Q: The target is a DUF4439 domain-containing protein from Streptomonospora.

Target sequence: MTATPEDAEEFDTAEALQRALRAEHAAVYAYGYIGARSQDEDRRLRCYEYLDAHRGQRDTLKGELRERDAVPAAGESSYALPESDSGEALADYAVEVEDLTAQAYLELAAAPDSALRELALRSLQDATLRGMEWGADLPVFPGFPGGAPPAPDGG

Starting minibinder sequence: MGRRGRRERRRERRERNMRRWKVMQQIAEILMELPPEYSSIVLEMKEEGYSLEEALEFLKEAKRDLE

Modelled complex:
């Protein structure tokens, strides 16, 4: 398949990196929050391990952006928090940030750069494994009230 | 029946989420083994409304065809 640069829809690698970086900022904040409020030692140790992993990925994404002469996005001053500090609410929060992380890396995996593609796919794998670990710890029954907002209809 | 119904819906949501995570994990594993254009194809499938399960089945078939 061939297309001229003027006619092609080029993948915006810097935008995909920024989206992944914003997800990592949220994850770093979330794991700091969850760890500080967890009473269980094993959960706190998991939080510190996952926080360290997200910090590493955050720093890597900043480096990739700087190599492309882009300014890495800063973290937000605040993030949405769980409704309570129950173990279930904290685990659901961890699941939410890992889901956002996985989605960002799936999108980044479409990058033409093979090194970025490999980074994104490995990071996606890691995010899904962390999400599964948190999901496996949740009691079979409890969850947050309500559902996802309805998607806008195209019509 | 309300408390039992809500508890059953939460369990179903969690089980659905766990299945989705497993599918995403398998997608990533297979994409590591395929040529790079398959990552773009999966993203396009997602944008066109295909489920993750449909993308996974596509990738499994593609992997078999390349072996």
């Amino acid at each position: 398949m061939t297309a001229t640069p003027e006619d092609a829809e080029e993948f915006d690698t810097a935008e995909a990196l920024q989206r992944a970086l914003r997800a990592e900022h949220a994850a770093v904040y979330a794991y700091g929050y969850i760890g500080a409020r967890s009473q269980d030692e094993d959960r706190r140790l998991r939080c510190y391990e996952y926080l360290d992993a997200h910090r590493g990925q955050r720093d890597t994404l900043k480096g990739e952006l700087r190599e492309r002469d882009a300014v890495p996005a800063a973290g937000e001053s605040s993030y949405a928090l769980p409704e309570s500090d129950s173990g279930e609410a904290l685990a659901d929060y961890a699941v939410e940030v890992e889901d956002l992380t996985a989605q960002a890396y799936l999108e980044l995996a479409a990058a033409p750069d093979s090194a970025l593609r490999e980074l994104a796919l490995r990071s996606l794998q890691d995010a899904t494994l962390r999400g599964m670990e948190w999901g496996a710890d949740l009691p079979v029954f409890p969850g947050f009230p309500g559902g996802a907002p309805p998607a806008p209809d195209g019509g | 029946m309300g408390r039992r119904g809500r508890r059953e819906r939460r369990r179903e949501r969690r089980e659905r989420n766990m299945r989705r995570w497993k599918v995403m994990q398998q997608i990533a594993e297979i994409l590591m083994e395929l040529p790079p254009e398959y990552s773009s194809i999966v993203l396009e499938m997602k944008e066109e409304g295909y489920s993750l399960e449909e993308a996974l089945e596509f990738l499994k078939e593609a992997k078999r065809d390349l072996e």

All structures and binding outcomes here are computed rather than measured.

Would one expect the binder change Arg7His to weaken binding relative to the starting design?

A: No, comparable binding is predicted. Position 7, in the binder's first helix, makes no lasting contact with the target as either arginine or histidine. The modelled binder settles in a different position, but the starting design remains the best so far.

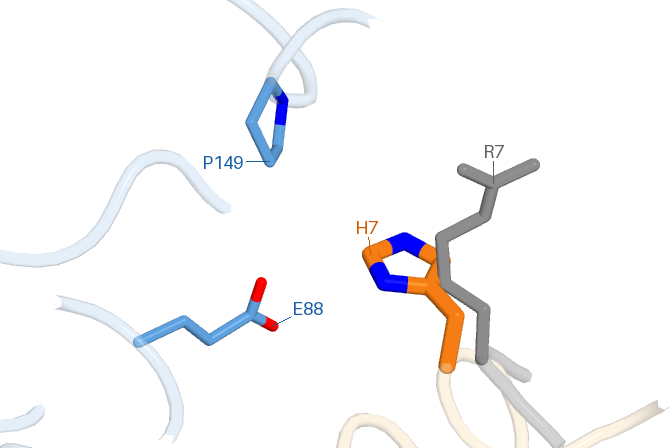
Arg7His near target Glu88 and Pro149, with the old binder overlaid on the new pose, the old side chain gray, the new one orange and target residues blue. Only one of the repeated predictions is pictured each time, with dashes for its possible hydrogen bonds; the text goes by what most predictions agree on, which may be fewer bonds.

Q: Imagine a binder that differs from the starting design only by Ser39Gln. How does its affinity compare?

A: Its predicted affinity is lower. Ser39, in the binder's second helix, rests against target Ala109 and Arg117. With glutamine the binder cannot be placed reliably, so there are no new contacts to read, though the longer side chain may lack room. Serine stays.

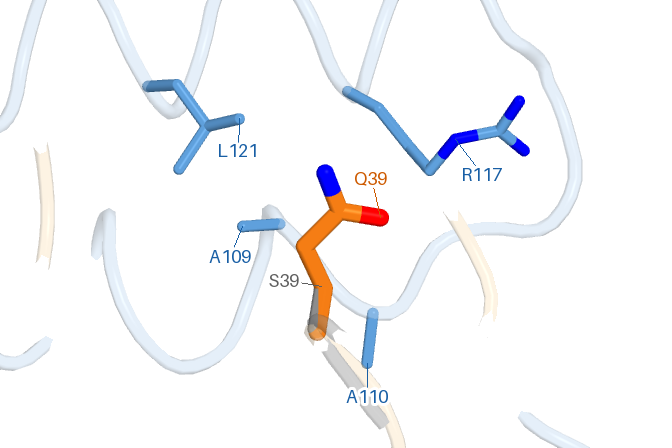
Ser39Gln with target Ala109, Ala110, Arg117 and Leu121.

Q: Is there any binding benefit from Gln25Phe?

A: Yes, a large predicted benefit. Gln25, in the binder's first helix, lies against target Leu129. Phenylalanine keeps that contact and adds target Gln125. Its nonpolar ring probably covers the leucine better than a polar amide can. The change is carried forward.

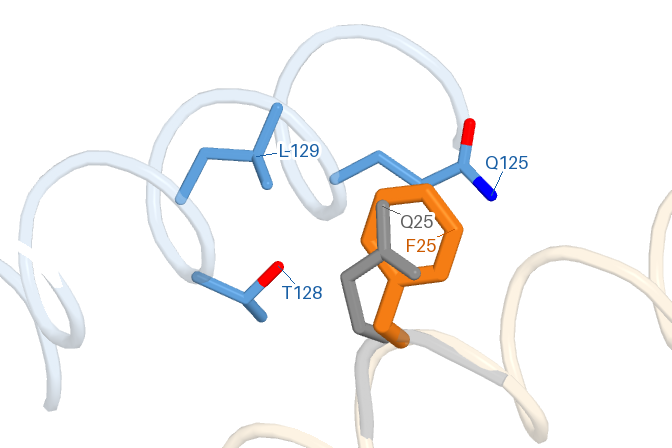
Gln25Phe with target Gln125, Thr128 and Leu129.

Q: Is Arg10His likely to harm binding?

A: No, it is predicted to be neutral. Arg10, in the binder's first helix, only grazes target Glu88, and histidine has no consistent partner. Binder Trp21 also loses contact with target Glu98, at no evident cost. The change is not kept.

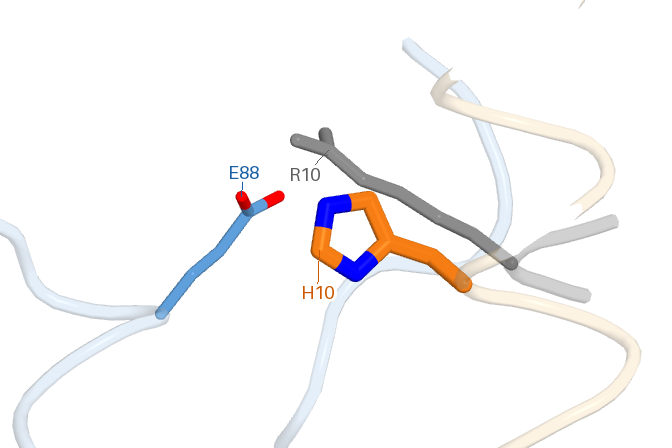
Arg10His with target Glu88.

Q: If we make Ala28Leu, do we lose affinity?

A: Yes, predicted affinity falls sharply. Ala28, in the binder's first helix, sits against Leu124 and Gln125 on a target helix. The leucine design has no dependable bound arrangement. A reasonable inference is that the helices approach closely here, leaving space for little more than a methyl group. Alanine stays.

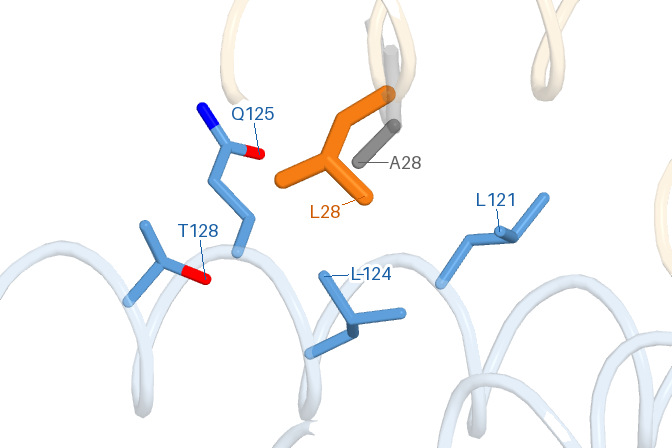
Ala28Leu with target Leu121, Leu124, Gln125 and Thr128.

Q: Would one expect the Met32Leu design to bind less well than the best design so far?

A: No, better binding is predicted. Met32, late in the binder's first helix, contacts target Leu121 and Arg122, while leucine contacts target Glu118 and Leu121. Both side chains are hydrophobic, but leucine is branched and less flexible, and may fit against the target leucine with less loss of freedom. It is kept alongside Gln25Phe.

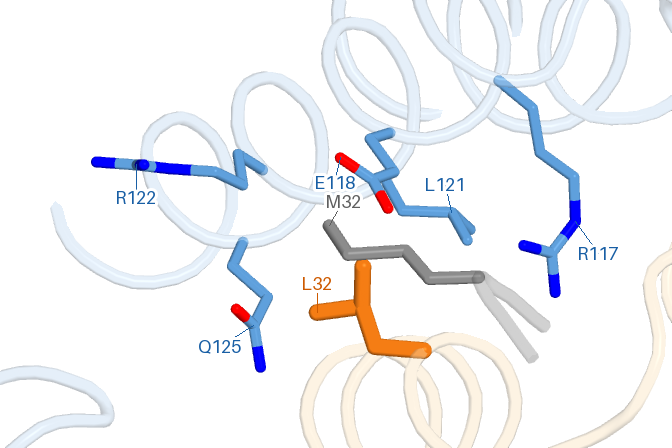
Met32Leu with target Arg117, Glu118, Leu121, Arg122 and Gln125.

Q: Suppose the only difference from the best design so far is Lys46Leu. How does affinity compare?

A: It is predicted to be higher. Lys46, in the binder's second helix, just brushes target Leu106, whereas leucine nestles against it, pairing two nonpolar side chains. The binder also shifts: its Arg10 meets target Glu88, and its Trp21 gains a hydrogen bond to target Asp99 while losing contact with Glu98. The benefit may therefore be partly indirect. This change is carried forward too.

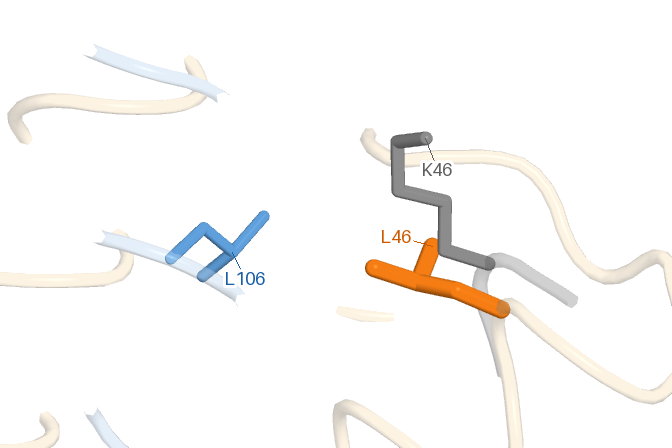
Lys46Leu with target Leu106.

Q: Does Ser39Asp bring any binding benefit?

A: None; it is predicted to be a severe liability. Binder Ser39 lightly touches target Ala109, Ala110, Arg117 and Leu121. Aspartate instead meets target Pro145 as the binder moves. Binder Phe25 gains target Thr128, but binder Arg10 loses its salt bridge and packing with target Glu88, and binder Arg14 leaves target Leu138. Since neutral glutamine also fares worse, limited space is a plausible cause, with burial of a charge perhaps adding to it. Serine stays.

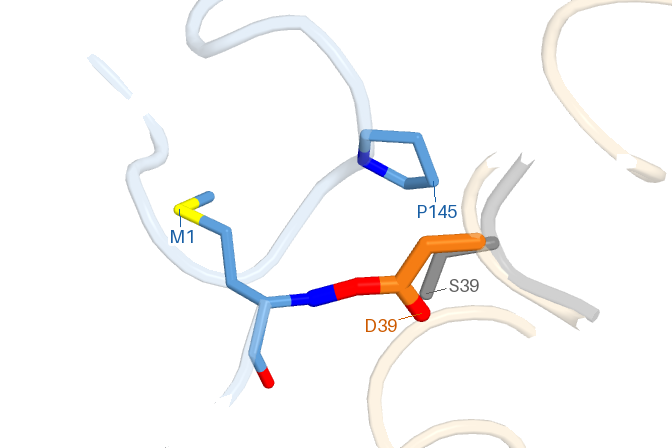
Ser39Asp with target Met1 and Pro145, the old binder overlaid on the new pose.

Q: Is Phe25Ser likely to be harmful?

A: Yes, the predicted harm is large. Binder Phe25 lies against target Gln125 and Leu129, with a backbone hydrogen bond to Gln125. Serine only skims target Gln125 and Thr128, and is probably too small and polar to cover this patch. Phenylalanine is retained.

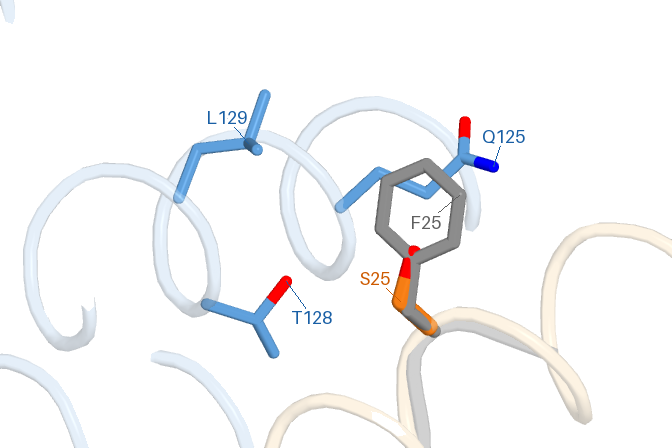
Phe25Ser with target Gln125, Thr128 and Leu129.

Q: If we make Phe25Tyr, does affinity drop?

A: No, predicted affinity is kept. Tyrosine preserves the packing with target Gln125 and Leu129 and the backbone hydrogen bond to Gln125. The ring seems to do the same job with or without a hydroxyl, and phenylalanine stays.

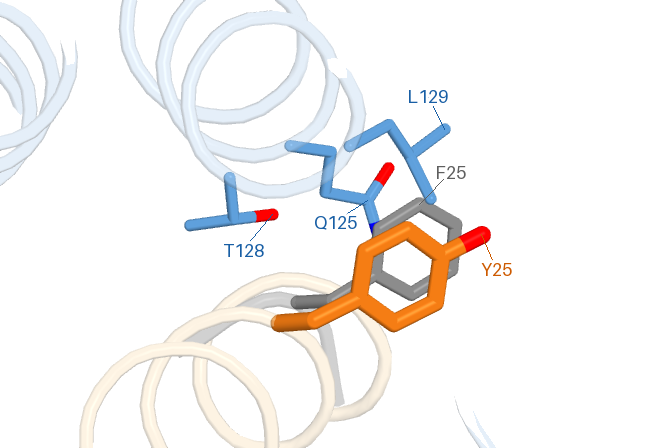
Phe25Tyr with target Gln125, Thr128 and Leu129.

Q: Would one anticipate weaker binding with Arg11Met?

A: No, similar binding is expected. In the best design so far, Arg11 on the first helix has no stable target partner. Methionine reaches Val140 and Phe141 in a target loop. Binder Arg7 also gains target Pro142, and binder Arg14 hydrogen bonds to the backbone of target Pro139. The contacts do not explain why these additions bring no gain, and the change is left out.

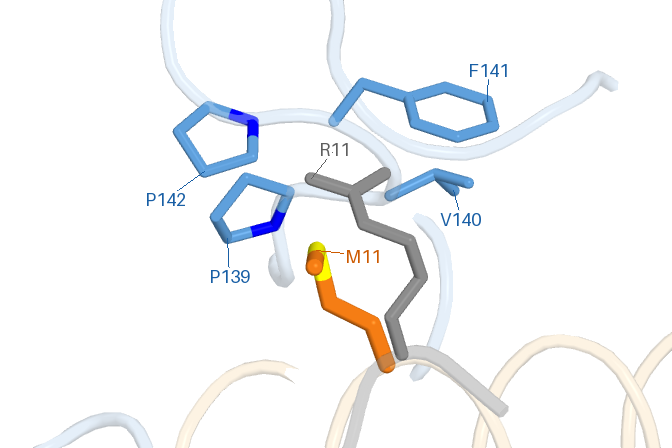
Arg11Met with target Pro139, Val140, Phe141 and Pro142.

Q: Picture the best design so far with only Ala28Gln added. What happens to affinity?

A: It is predicted to be far lower. Binder Ala28 is tucked against target Leu121 and Gln125, and glutamine leaves the binder's placement uncertain. A polar and a nonpolar replacement both fare badly, which points to size as the problem. Alanine is retained.

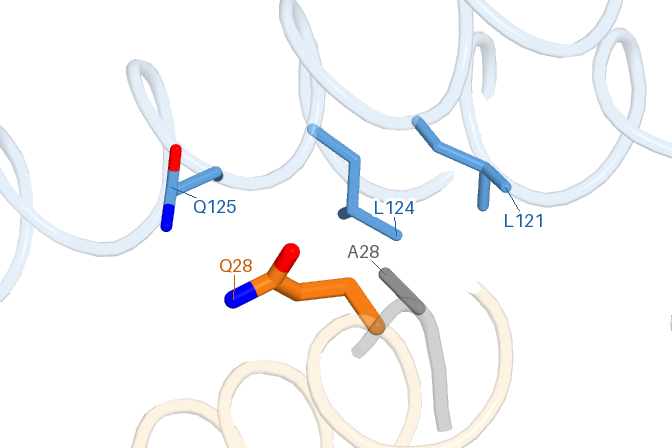
Ala28Gln with target Leu121, Leu124 and Gln125.

Q: Is anything gained in binding from Trp21Phe?

A: Yes, a benefit is predicted. Trp21, in the binder's first helix, contacts target Val95, Asp99, Thr128, Gly131 and Met132, and hydrogen bonds to Asp99. Phenylalanine gives up that bond but keeps the packing and adds target Glu98.

Elsewhere, binder Arg14 gains a salt bridge with target Asp92, and binder Asn17 and Met24 reach target Val95 and Thr128 respectively, while binder Arg10 parts from target Glu88. The smaller ring may let the helix seat better. The change is carried forward.

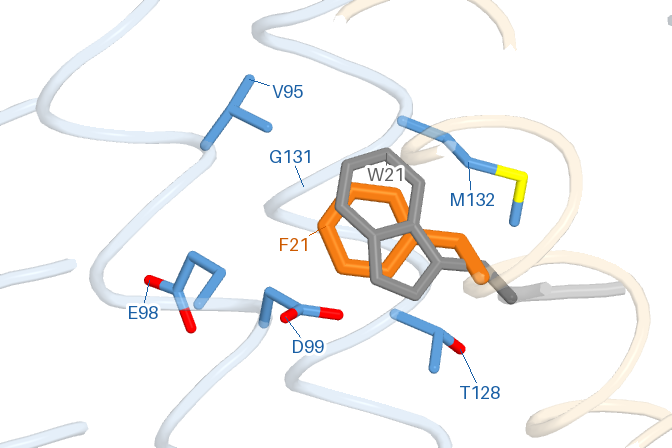
Trp21Phe with target Val95, Glu98, Asp99, Thr128, Gly131 and Met132.

Q: Is Arg11His likely to hurt binding?

A: No, the prediction is neutral. Binder Arg11 now grazes target Val140, while histidine leans on it and hydrogen bonds to its backbone. Binder Arg20 loses its hydrogen bond to target Gln103, which may offset that gain. Arginine stays.

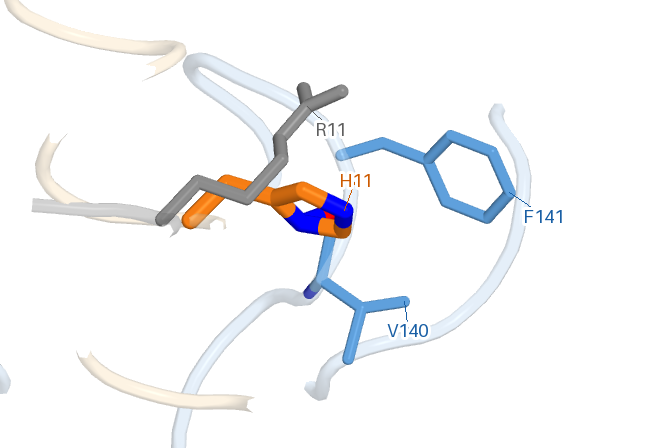
Arg11His with target Val140 and Phe141.

Q: Do we lose affinity with Arg20Asp?

A: No, computed affinity holds. Arg20, in the binder's first helix, forms a salt bridge with target Asp99 and a hydrogen bond to target Gln103. Aspartate loses both and puts a negative charge near Asp99. That would ordinarily be unfavorable, so the contacts do not account for this result. The change is not adopted.

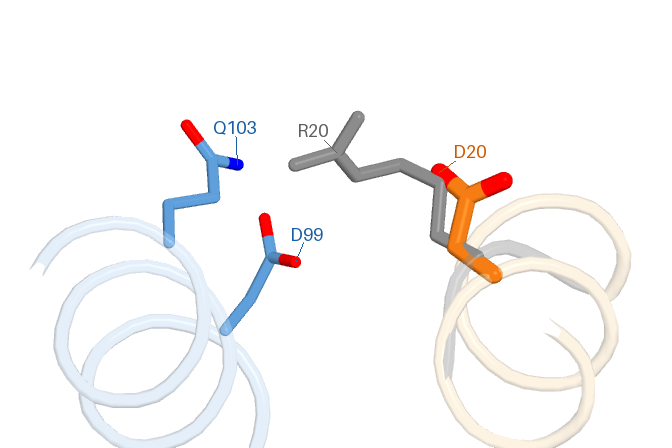
Arg20Asp with target Asp99 and Gln103.

Q: Would one expect Glu15Val to bind less well than the best design so far?

A: No, comparable binding is predicted. Glu15, in the binder's first helix, rests on target Val140, which the shorter valine hardly reaches. This loop contact appears to matter little, and glutamate stays.

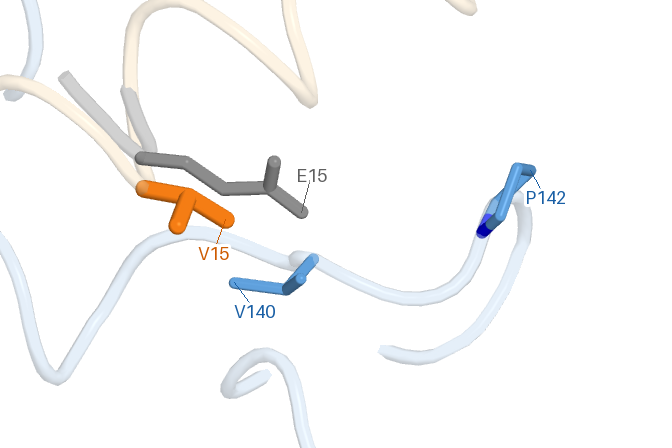
Glu15Val with target Val140 and Pro142.

Q: Imagine Phe25Leu as the only change to the best design so far. How does affinity compare?

A: Predicted affinity is roughly unchanged. Leucine keeps the contact with target Gln125 but loses Leu129. Binder Met24 trades target Thr128 for Leu124, and binder Ala28 loses target Leu121 and Gln125. Given the poorer results with serine and glutamine, nonpolar bulk seems to matter more than a ring or the Leu129 contact itself. Phenylalanine is retained.

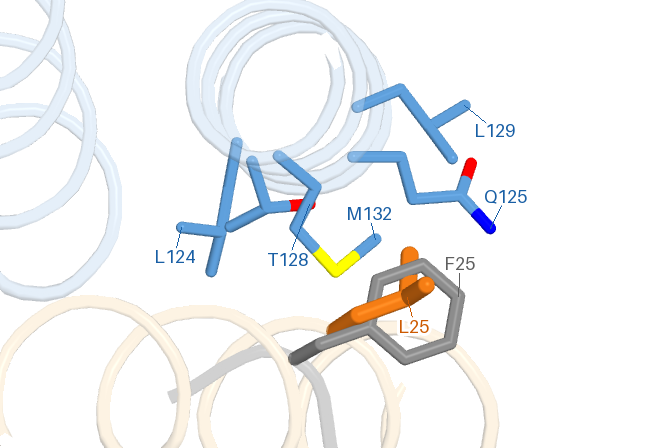
Phe25Leu with target Leu124, Gln125, Thr128, Leu129 and Met132.

Q: With binder Phe21 in place, is there any benefit from Phe25Tyr?

A: Neither benefit nor harm is predicted. Both rings lie against target Gln125 and Leu129, so the hydroxyl again appears to be tolerated without adding anything. Phenylalanine stays.

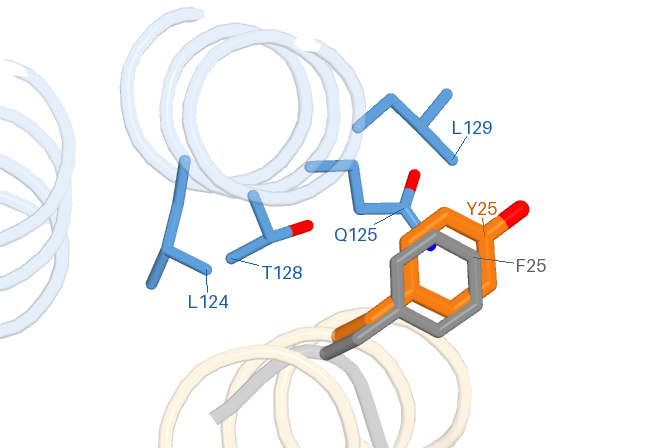
Phe25Tyr with target Leu124, Gln125, Thr128 and Leu129.

Q: Which design is best overall?

A: The one carrying Trp21Phe+Gln25Phe+Met32Leu+Lys46Leu. It is predicted to bind far better than the starting design, and its interface is modelled with confidence.

Its sequence: MGRRGRRERRRERRERNMRRFKVMFQIAEILLELPPEYSSIVLEMLEEGYSLEEALEFLKEAKRDLE

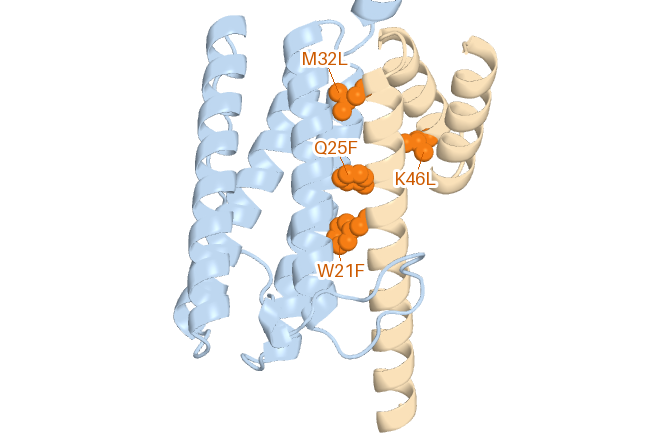
The whole final complex, with the target pale blue, the binder pale orange and side chains that differ from the start as orange spheres.

Q: What does this target want from a binder?

A: The predictions favor well-sized hydrophobic side chains against the target's helices. On the binder's first helix, phenylalanine is preferred to tryptophan at 21, facing the patch around target Val95, Gly131 and Met132. Position 25 suits phenylalanine, tyrosine or leucine beside target Gln125, and 32 suits leucine against target Leu121. On the second helix, leucine at 46 pairs with target Leu106.

They also favor small side chains at two binder positions: alanine at 28, against target Leu121, Leu124 and Gln125, and serine at 39, beside target Ala109. Binder Met18, Met24, Leu31, Pro36 and Leu43 add modelled packing, and binder Arg13 and Arg14 form salt bridges with target Asp92, though no design tests these positions.

The changes tried at binder positions 7, 10, 11, 15 and 20 make little predicted difference. The choices to avoid, according to the predictions, are leucine or glutamine at 28, glutamine or aspartate at 39, and serine or glutamine at 25.